# Side-chain swaps in a minibinder against COMM domain-containing protein 8

Target, COMM domain-containing protein 8: MEPEEGTPLWRLQKLPAELGPQLLHKIIDGICGRAYPVYQDYHTVWESEEWMHVLEDIAKFFKAIVGKNLPDEEIFQQLNQLNSLHQETIMKCVKSRKDEIKQALSREIVAISSAQLQDFDWQVKLALSSDKIAALRMPLLSLHLDVKENGEVKPYSIEMSREELQNLIQSLEAANKVVLQLK

Starting binder: SLSLEELEIKSTNLVVMAKIKYSKLENLFIMLEQADDEEEEEIMKMIQRTFKEIIMTAFELIQTMIKILKKKN

The two are predicted to dock like this:
């Protein structure tokens, strides 16, 4: 069962076909800037790592086929190994939501351009490191990214421990609770 | 553009996603401790990818919170 890598959206095979429309429409809602589906509704189908791949792969797929304006025949060729009910659901979602996805892609292009200009002030780099640390025997997480700023590629690197990452997430959760409570 | 309610749902979902991805990262480190030489490289790649994903999720959460604050003011 290992040679399924060539089939887009192969992880969708684990989902009962009757749940396909709900998941796909919710993912399209996410593409369009609304809420994505939540892991808790699907934890019996996929593990958390698989779930994130499901979200990313399906969203990327819809954006690609709509953005490239692929003909139906070519779309079916990419999906030919999926359950026929899932194939039908995907095609129905594309046909009914195509204009919404196109508008979302247009907004995303504008946002990417603006973010590139704004990202000059942000460090987005983390690197995984397994190097030996004289005082510590735990690996540090490091991310090395090349960031394009005004047509130039600039390298950035950040080192962060797992504890520092946990503290970051906890701080963001606390901040979000405050933001939600404001009236 | 998203409504205030849609933004608040999005920010809540992003917090959950970040916590889930962190739990996955911890499991990957446990797996790394038990990995043989052949498994080690693949697990390290998954750790790197997961770490990047957590940071990108955190960035999007910050942007979403800023949008919420702007709408409430």
């Amino acid at each position: 069962m290992e040679p399924e890598e060539g089939t887009p959206l192969w992880r969708l095979q684990k989902l009962p076909a009757e749940l396909g429309p709900q998941l796909l429409h919710k993912i399209i809602d996410g593409i369009c800037g609304r809420a994505y589906p939540v892991y808790q509704d699907y934890h019996t189908v996929w593990e958390s790592e698989e779930w994130m791949h499901v979200l990313e792969d399906i969203a990327k797929f819809f954006k690609a086929i709509v953005g490239k304006n692929l003909p139906d025949e070519e779309i079916f060729q990419q999906l030919n190994q999926l359950n026929s009910l899932h194939q039908e659901t995907i095609m129905k979602c594309v046909k009914s939501r195509k204009d919404e996805i196109k508008q979302a892609l247009s907004r995303e292009i504008v946002a990417i351009s603006s973010a590139q200009l704004q990202d000059f002030d942000w460090q987005v780099k983390l690197a995984l490191s397994s190097d030996k640390i004289a005082a510590l025997r735990m690996p540090l997480l490091s991310l090395h990214l090349d960031v394009k700023e005004n047509g130039e590629v600039k390298p950035y690197s950040i080192e962060m421990s797992r504890e520092e990452l946990q503290n970051l997430i906890q701080s963001l959760e606390a901040a979000n609770k405050v933001v939600l409570q404001l009236k | 553009s998203l409504s205030l309610e849609e933004l608040e749902i999005k920010s809540t979902n992003l917090v959950v996603m970040a916590k889930i991805k962190y739990s996955k990262l911890e499991n990957l480190f446990i797996m790394l401790e038990q990995a043989d030489d052949e498994e080690e490289e693949e697990i390290m790649k998954m750790i790197q990818r997961t770490f990047k994903e957590i940071i990108m999720t955190a960035f999007e959460l910050i942007q979403t919170m800023i949008k919420i604050l702007k709408k409430k003011n």

Every structure and binding outcome described here was computed, and none was measured.

## Contacts around the target's R162 and C-terminal helix

The first variant combined K24->F, E26->A, F29->S and K72->Y. K24 had no steady contact, E26 formed a salt bridge with target R162, F29 lay against target P139 and R162, and K72 hydrogen-bonded to the target backbone at V179, L180 and L182. Given these swaps, predicted binding dropped. The pose shifted, A26 only grazed R162, S29 left P139, and Y72 kept just the V179 hydrogen bond. A new salt bridge from binder E40 to target R137 apparently did not compensate.

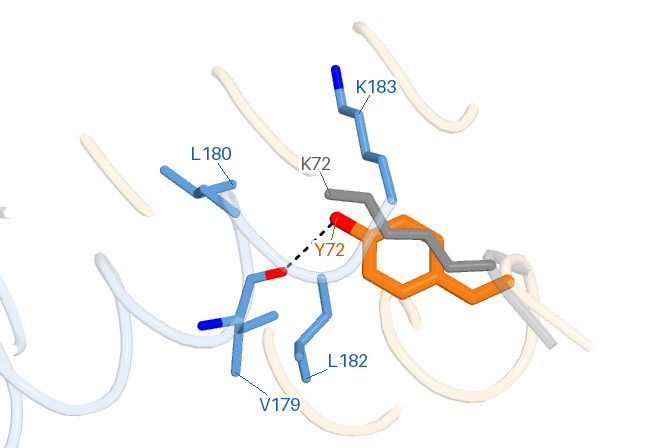
K72->Y near target V179, L180, L182 and K183, with the old binder laid onto the new pose (old side chain gray, new orange, target residues blue). Here and below, any dashes link polar atoms that lie close in one sampled model; the text counts only contacts that most of the models share.

The starting binder next received E8->Y, N13->Y, E53->Y and L61->F. E8 rested on target L180 and L61 on target L172, while the others lacked steady contacts. The set was predicted to be detrimental to binding. In a shifted pose, F61 extended to target A175 and N176, which binder M65 lost, suggesting that the ring displaced a useful neighbor.

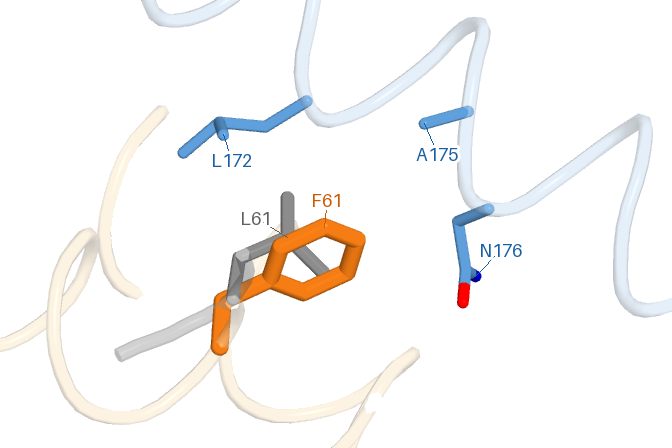
L61->F beside target L172, A175 and N176.

E6->S, I47->L, K52->Y and I55->P altered residues with no steady contact, apart from I55, which brushed target L165. This variant's engagement with the target likely faded sharply, and no reliable pose emerged. Proline cannot donate a backbone hydrogen bond and may have disrupted the binder's helix 2.

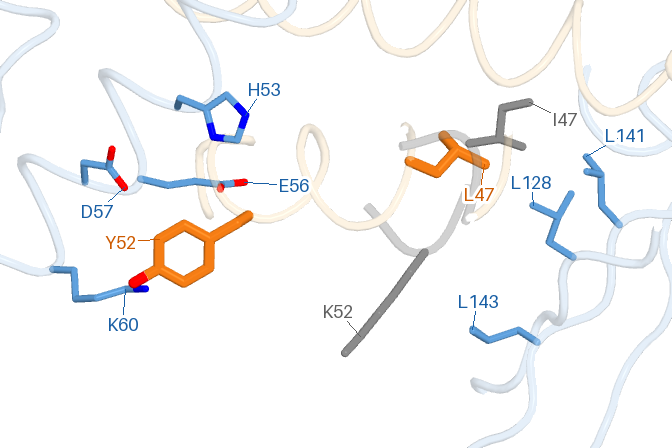
I47->L and K52->Y laid onto the parent pose, with target residues including L128, L141 and L143.

In A18->R, K19->L, E53->L and L61->M, the original A18 touched target I169, K19 paired with target E173, L61 met target L172, and E53 was free. Modelled engagement waned greatly, leaving no dependable pose. A long, charged arginine facing I169 and the removal of the lysine's salt bridge were both plausible causes.

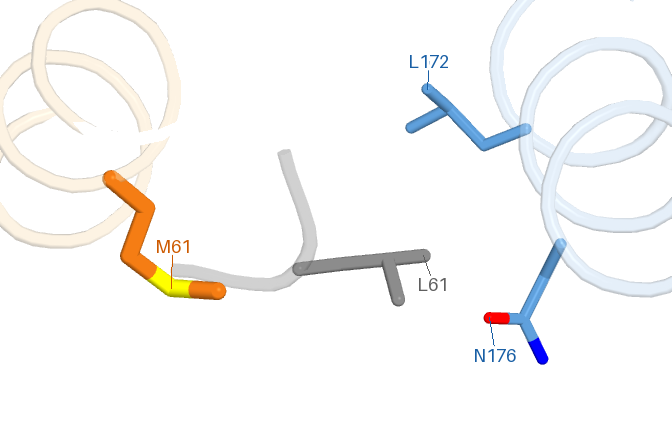
L61->M laid onto the parent pose near target L172 and N176.

## The central stretch of the binder

Among L2->F, F29->R, M46->K and I47->V, only F29 had steady contacts, with target P139 and R162. Computed binding fell. R29 lost P139 and placed a positive charge beside R162, and binder Y22 lost its hydrogen bond to that residue's backbone as the pose moved. Charge repulsion probably contributed.

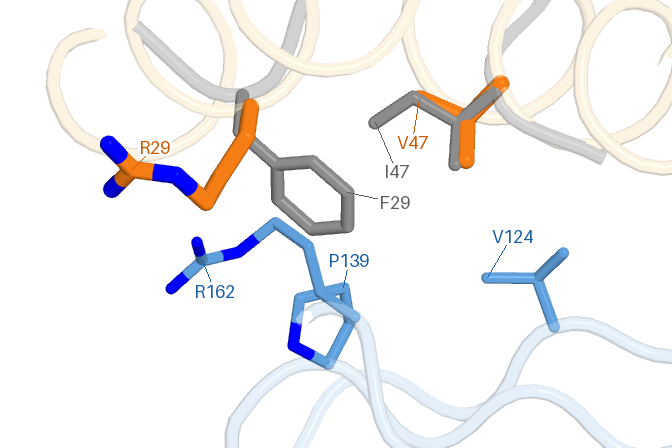
F29->R and I47->V with target V124, P139 and R162, the old binder laid onto the new pose.

M17->L, I47->M, Q48->N and K52->G all replaced residues without steady target contacts. They were predicted to benefit binding, and this variant became the parent sequence. In a shifted pose, M47 settled on target V124 and P139, while N48 hydrogen-bonded with target W122 and the V124 backbone. Binder F51 gained W122, and binder E40 paired with target R137. Flexible methionine and short, polar asparagine seemed suited to the target's strands, and glycine may have made room, although no swap was isolated.

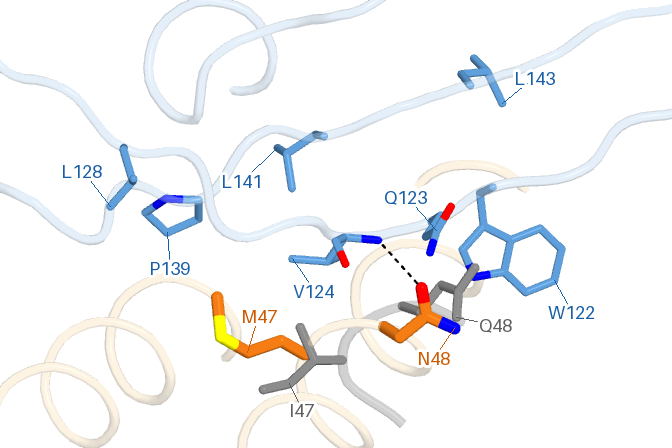
Q48->N and I47->M among target W122, Q123, V124 and P139.

The new parent sequence received A18->I, M44->R, F51->W and L69->D. On the target, A18 grazed I169, M44 covered V124 through L126, F51 sat among W122, V124, L141, S142 and L165, and L69 met I109 and V179. Engagement likely weakened greatly. The pose shifted, W51 retained only L141 and L165, and R44 and D69 scarcely reached the target. Charges and a larger ring probably fitted these greasy surfaces poorly.

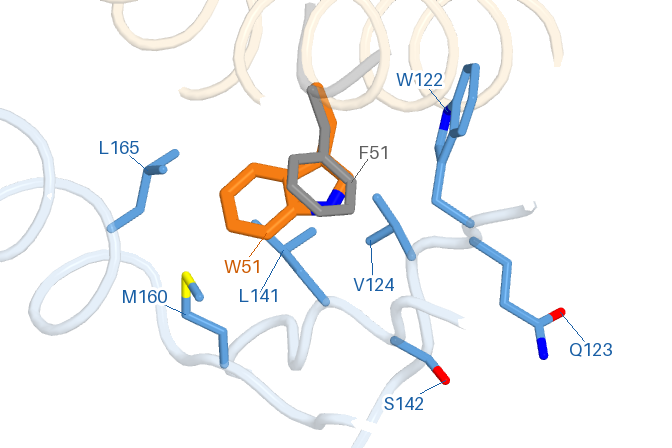
F51->W with target W122, V124, L141, S142 and L165.

Another variant carried S11->N, A18->E, M44->G and N48->K. S11 hydrogen-bonded to target N176, A18 skimmed target I169, and M44 and N48 held the target strand from W122 to L126. Predicted engagement declined steeply, with no credible pose. Glycine could not supply methionine's packing, and lysine was unlikely to reproduce asparagine's short-range bonding.

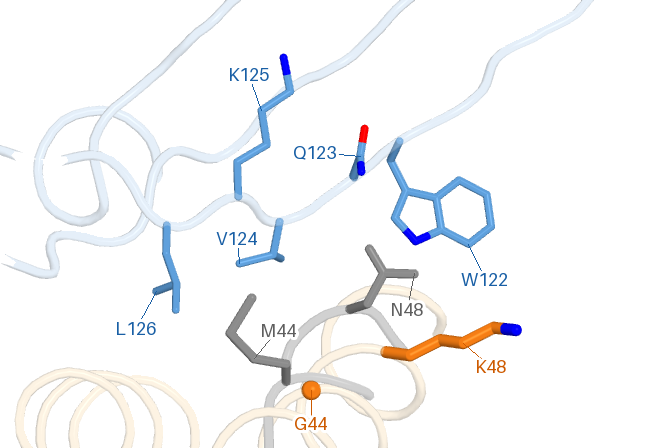
N48->K and M44->G laid onto the parent pose beside target W122 through L126.

L25->G, E40->K, M44->I and K72->Y replaced, respectively, light contacts with target L141 and L165, the R137 salt bridge, packing on V124 through L126, and backbone bonds at the target's C terminus. Modelled binding dropped heavily. G25 and K40 made no steady contact, I44 reached only L126, and Y72 again hydrogen-bonded only to V179. Binder F51 also lost several partners, so the cost was probably shared.

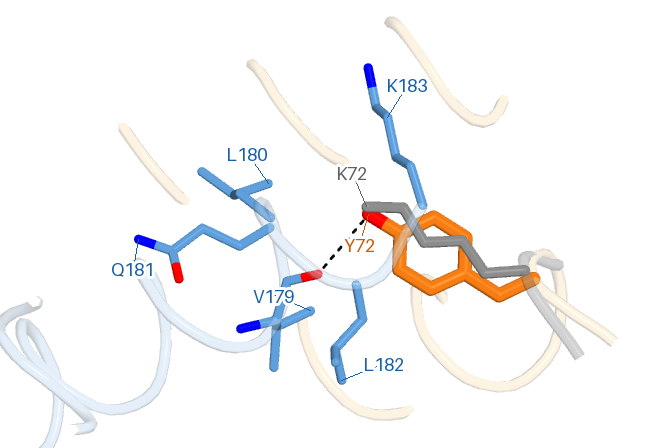
K72->Y alongside target V179 through K183.

## The flanks of both binder helices

V15->L, F29->K, L32->A and I54->L came next. On the target, V15 touched E173 and N176, F29 touched P139 and R162, L32 grazed L126, and I54 met L165 and I169. These swaps were predicted to be strongly detrimental. L54 kept its partners, but L15 lost N176 and A32 made no steady contact. Like arginine earlier, K29 brought like charge near R162 while binder Y22 lost its hydrogen bond, again suggesting repulsion.

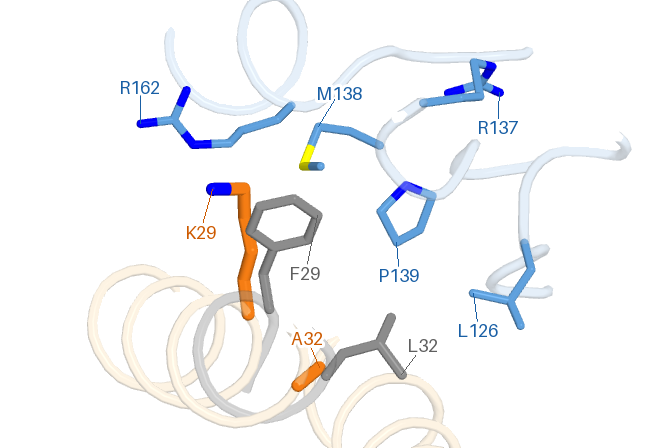
F29->K and L32->A near target L126, P139 and R162.

With L32->G, E40->Q, A58->E and K72->R, the parent sequence's L32 and A58 lightly touched target L126 and L172, E40 paired with target R137, and K72 bonded to the target's terminal backbone. Engagement likely faded. Q40 lost the salt bridge, R72 hydrogen-bonded only to V179, and E58 pressed against target I169 and L172, probably an unfavorable setting for a carboxylate.

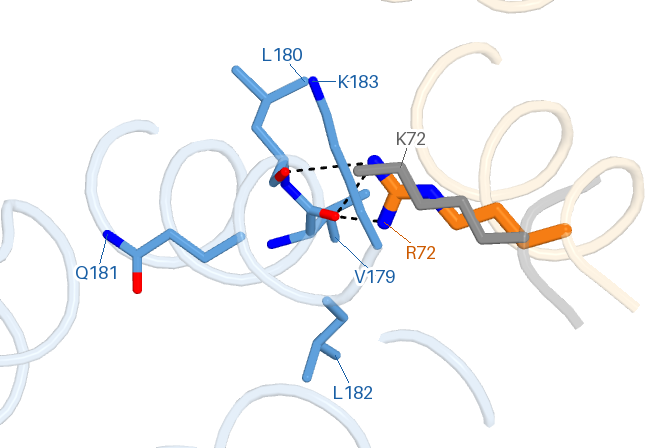
K72->R next to target V179 through K183.

L25->F, M47->F, L61->V and M65->L exchanged hydrophobic residues. Their target partners were, in order, L141 and L165 (lightly), V124 and P139, L172, and I109, A175, N176 and V179. Computed engagement persisted essentially unchanged, and the parent sequence was kept. Each replacement retained those partners, with F25 packing more fully, suggesting some latitude in nonpolar shape.

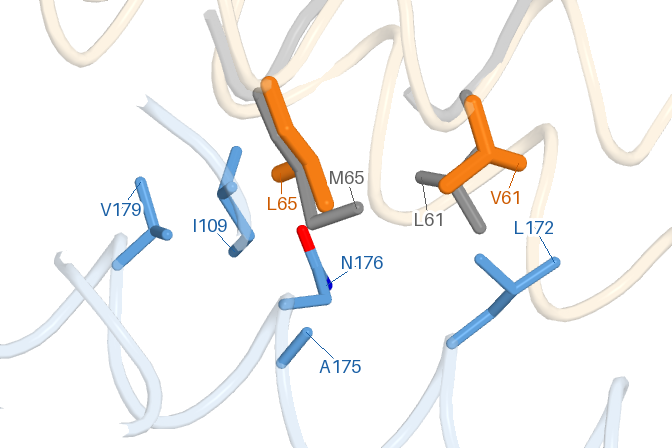
M65->L and L61->V against target I109, L172, A175, N176 and V179.

## Contacts across the target's helix and strands

In T12->Y, E40->Y, M44->Q and F51->M, the original T12 brushed target N176 and L180, E40 paired with target R137, and M44 and F51 lay on the target's strands. Predicted binding fell substantially. The salt bridge disappeared, Q44 only skimmed V124, and M51 held just V124 and L141. Reduced coverage of the strands was a likely cause.

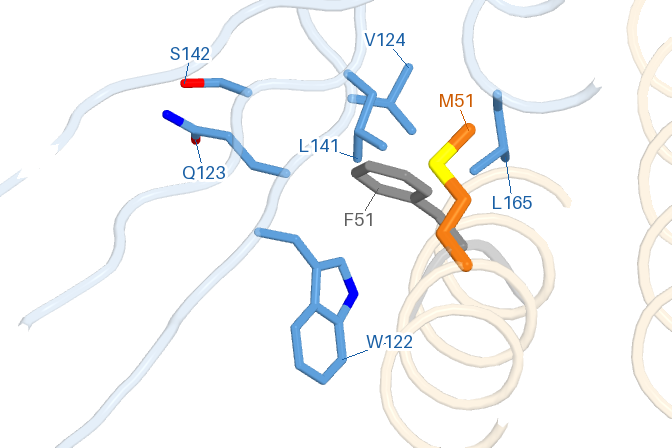
F51->M among target W122, V124, L141, S142 and L165.

E8->R, V15->T, L32->I and F59->H changed residues touching, respectively, target L180, E173 and N176, L126 (faintly), and L117. The combination was predicted to be neutral, so the parent sequence stayed. R8 gained a hydrogen bond to the L180 backbone as binder K72 lost its own, T15 left N176, and H59 remained on L117. Small gains and losses may have cancelled.

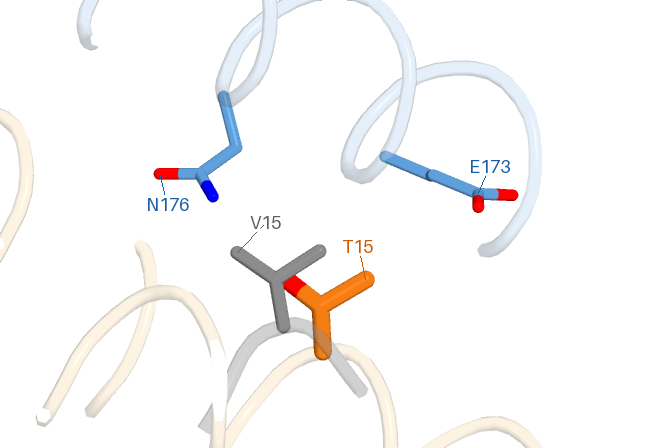
V15->T beside target E173 and N176.

V15->M, F51->M, I55->V and L61->F followed. V15 met target E173 and N176, F51 bridged the target's strands and L165, I55 touched target F120 and L143, and L61 rested on target L172. Engagement likely diminished considerably. M51 and V55 kept most of their partners, but binder I54 lost target L165 and I169, and binder M65 lost target V179. Added bulk at 15 and 61 may have disturbed this packing, though the contacts did not fully explain so large a decline.

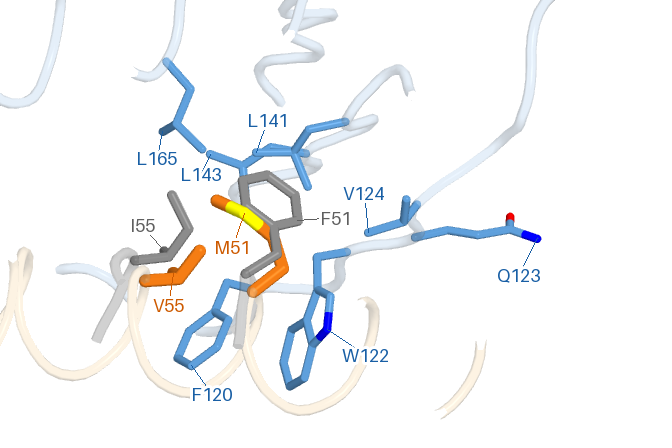
F51->M and I55->V with target F120, W122, V124, L141, L143 and L165.

The parent sequence then received E26->S, I30->D, L32->F and F59->I. E26 paired with target R162, I30 had no steady contact, L32 grazed target L126, and F59 lay on target L117. Modelled engagement intensified, making this the new parent sequence. D30 took over the R162 salt bridge, one helical turn along, while S26 hydrogen-bonded to the same arginine. F32 packed against target L126 and P139, and I59 added target F120. A fuller grip on R162 and broader nonpolar contact probably both helped.

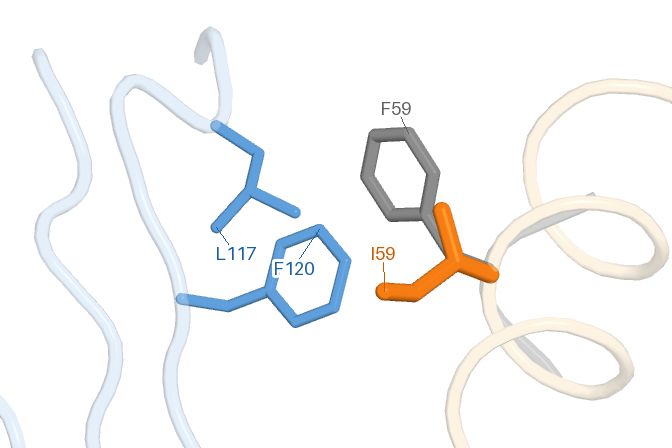
F59->I against target L117 and F120.

K19->R, Y22->F, S26->T and F51->K were applied to that sequence. K19 paired with target E173, Y22 and S26 hydrogen-bonded to target R162, and F51 occupied the patch around target V124, L141 and L165. Predicted binding dropped sharply. R19 kept its salt bridge, but in the shifted pose F22 and T26 lacked the hydrogen bonds, binder D30 lost R162, and K51 touched only L165. Lysine probably suited this hydrophobic patch poorly.

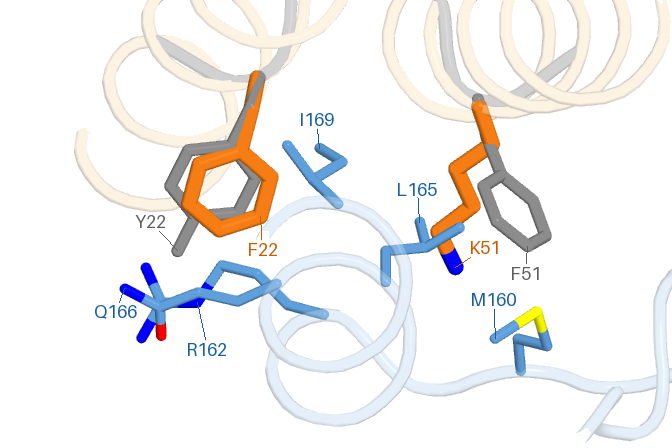
Y22->F and F51->K with target M160, R162, L165, Q166 and I169, the old binder laid onto the new pose.

## The binding surface as a whole

The best design carried M17->L, E26->S, I30->D, L32->F, I47->M, Q48->N, K52->G and F59->I, and was predicted to bind far better than the starting binder.

Final binder: SLSLEELEIKSTNLVVLAKIKYSKLSNLFDMFEQADDEEEEEIMKMMNRTFGEIIMTAIELIQTMIKILKKKN

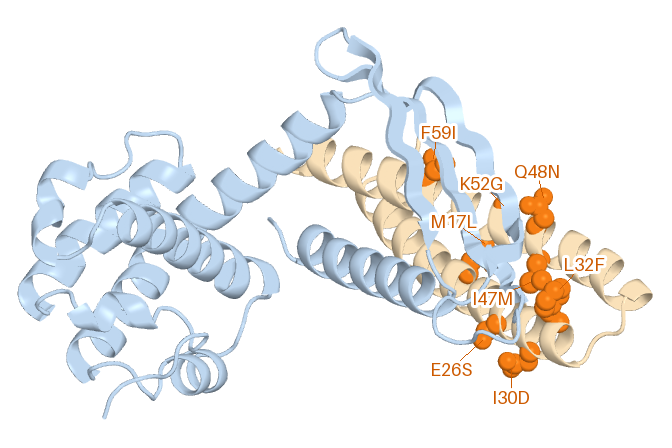
The final complex, with the target pale blue, the binder pale orange and the changed side chains as orange spheres.

Because swaps came in groups, preferences at single positions remained inferences. On the target's strands, the predictions favored nonpolar binder residues F32, M44, M47, F51 and I59, with N48 supplying hydrogen bonds and E40 pairing with target R137. Every variant that replaced M44 or F51 fared much worse. Around target R162, they favored hydrogen bonds from binder Y22 and S26, an acid at 30 and phenylalanine at 29. Along the target's C-terminal helix, they favored a small binder residue at 18, K19 opposite target E173, aliphatic side chains at 61, 65 and 69, and K72 against the terminal backbone. They disfavored positive charge at 29, charges on hydrophobic patches, an aromatic ring at 61 and proline within helix 2.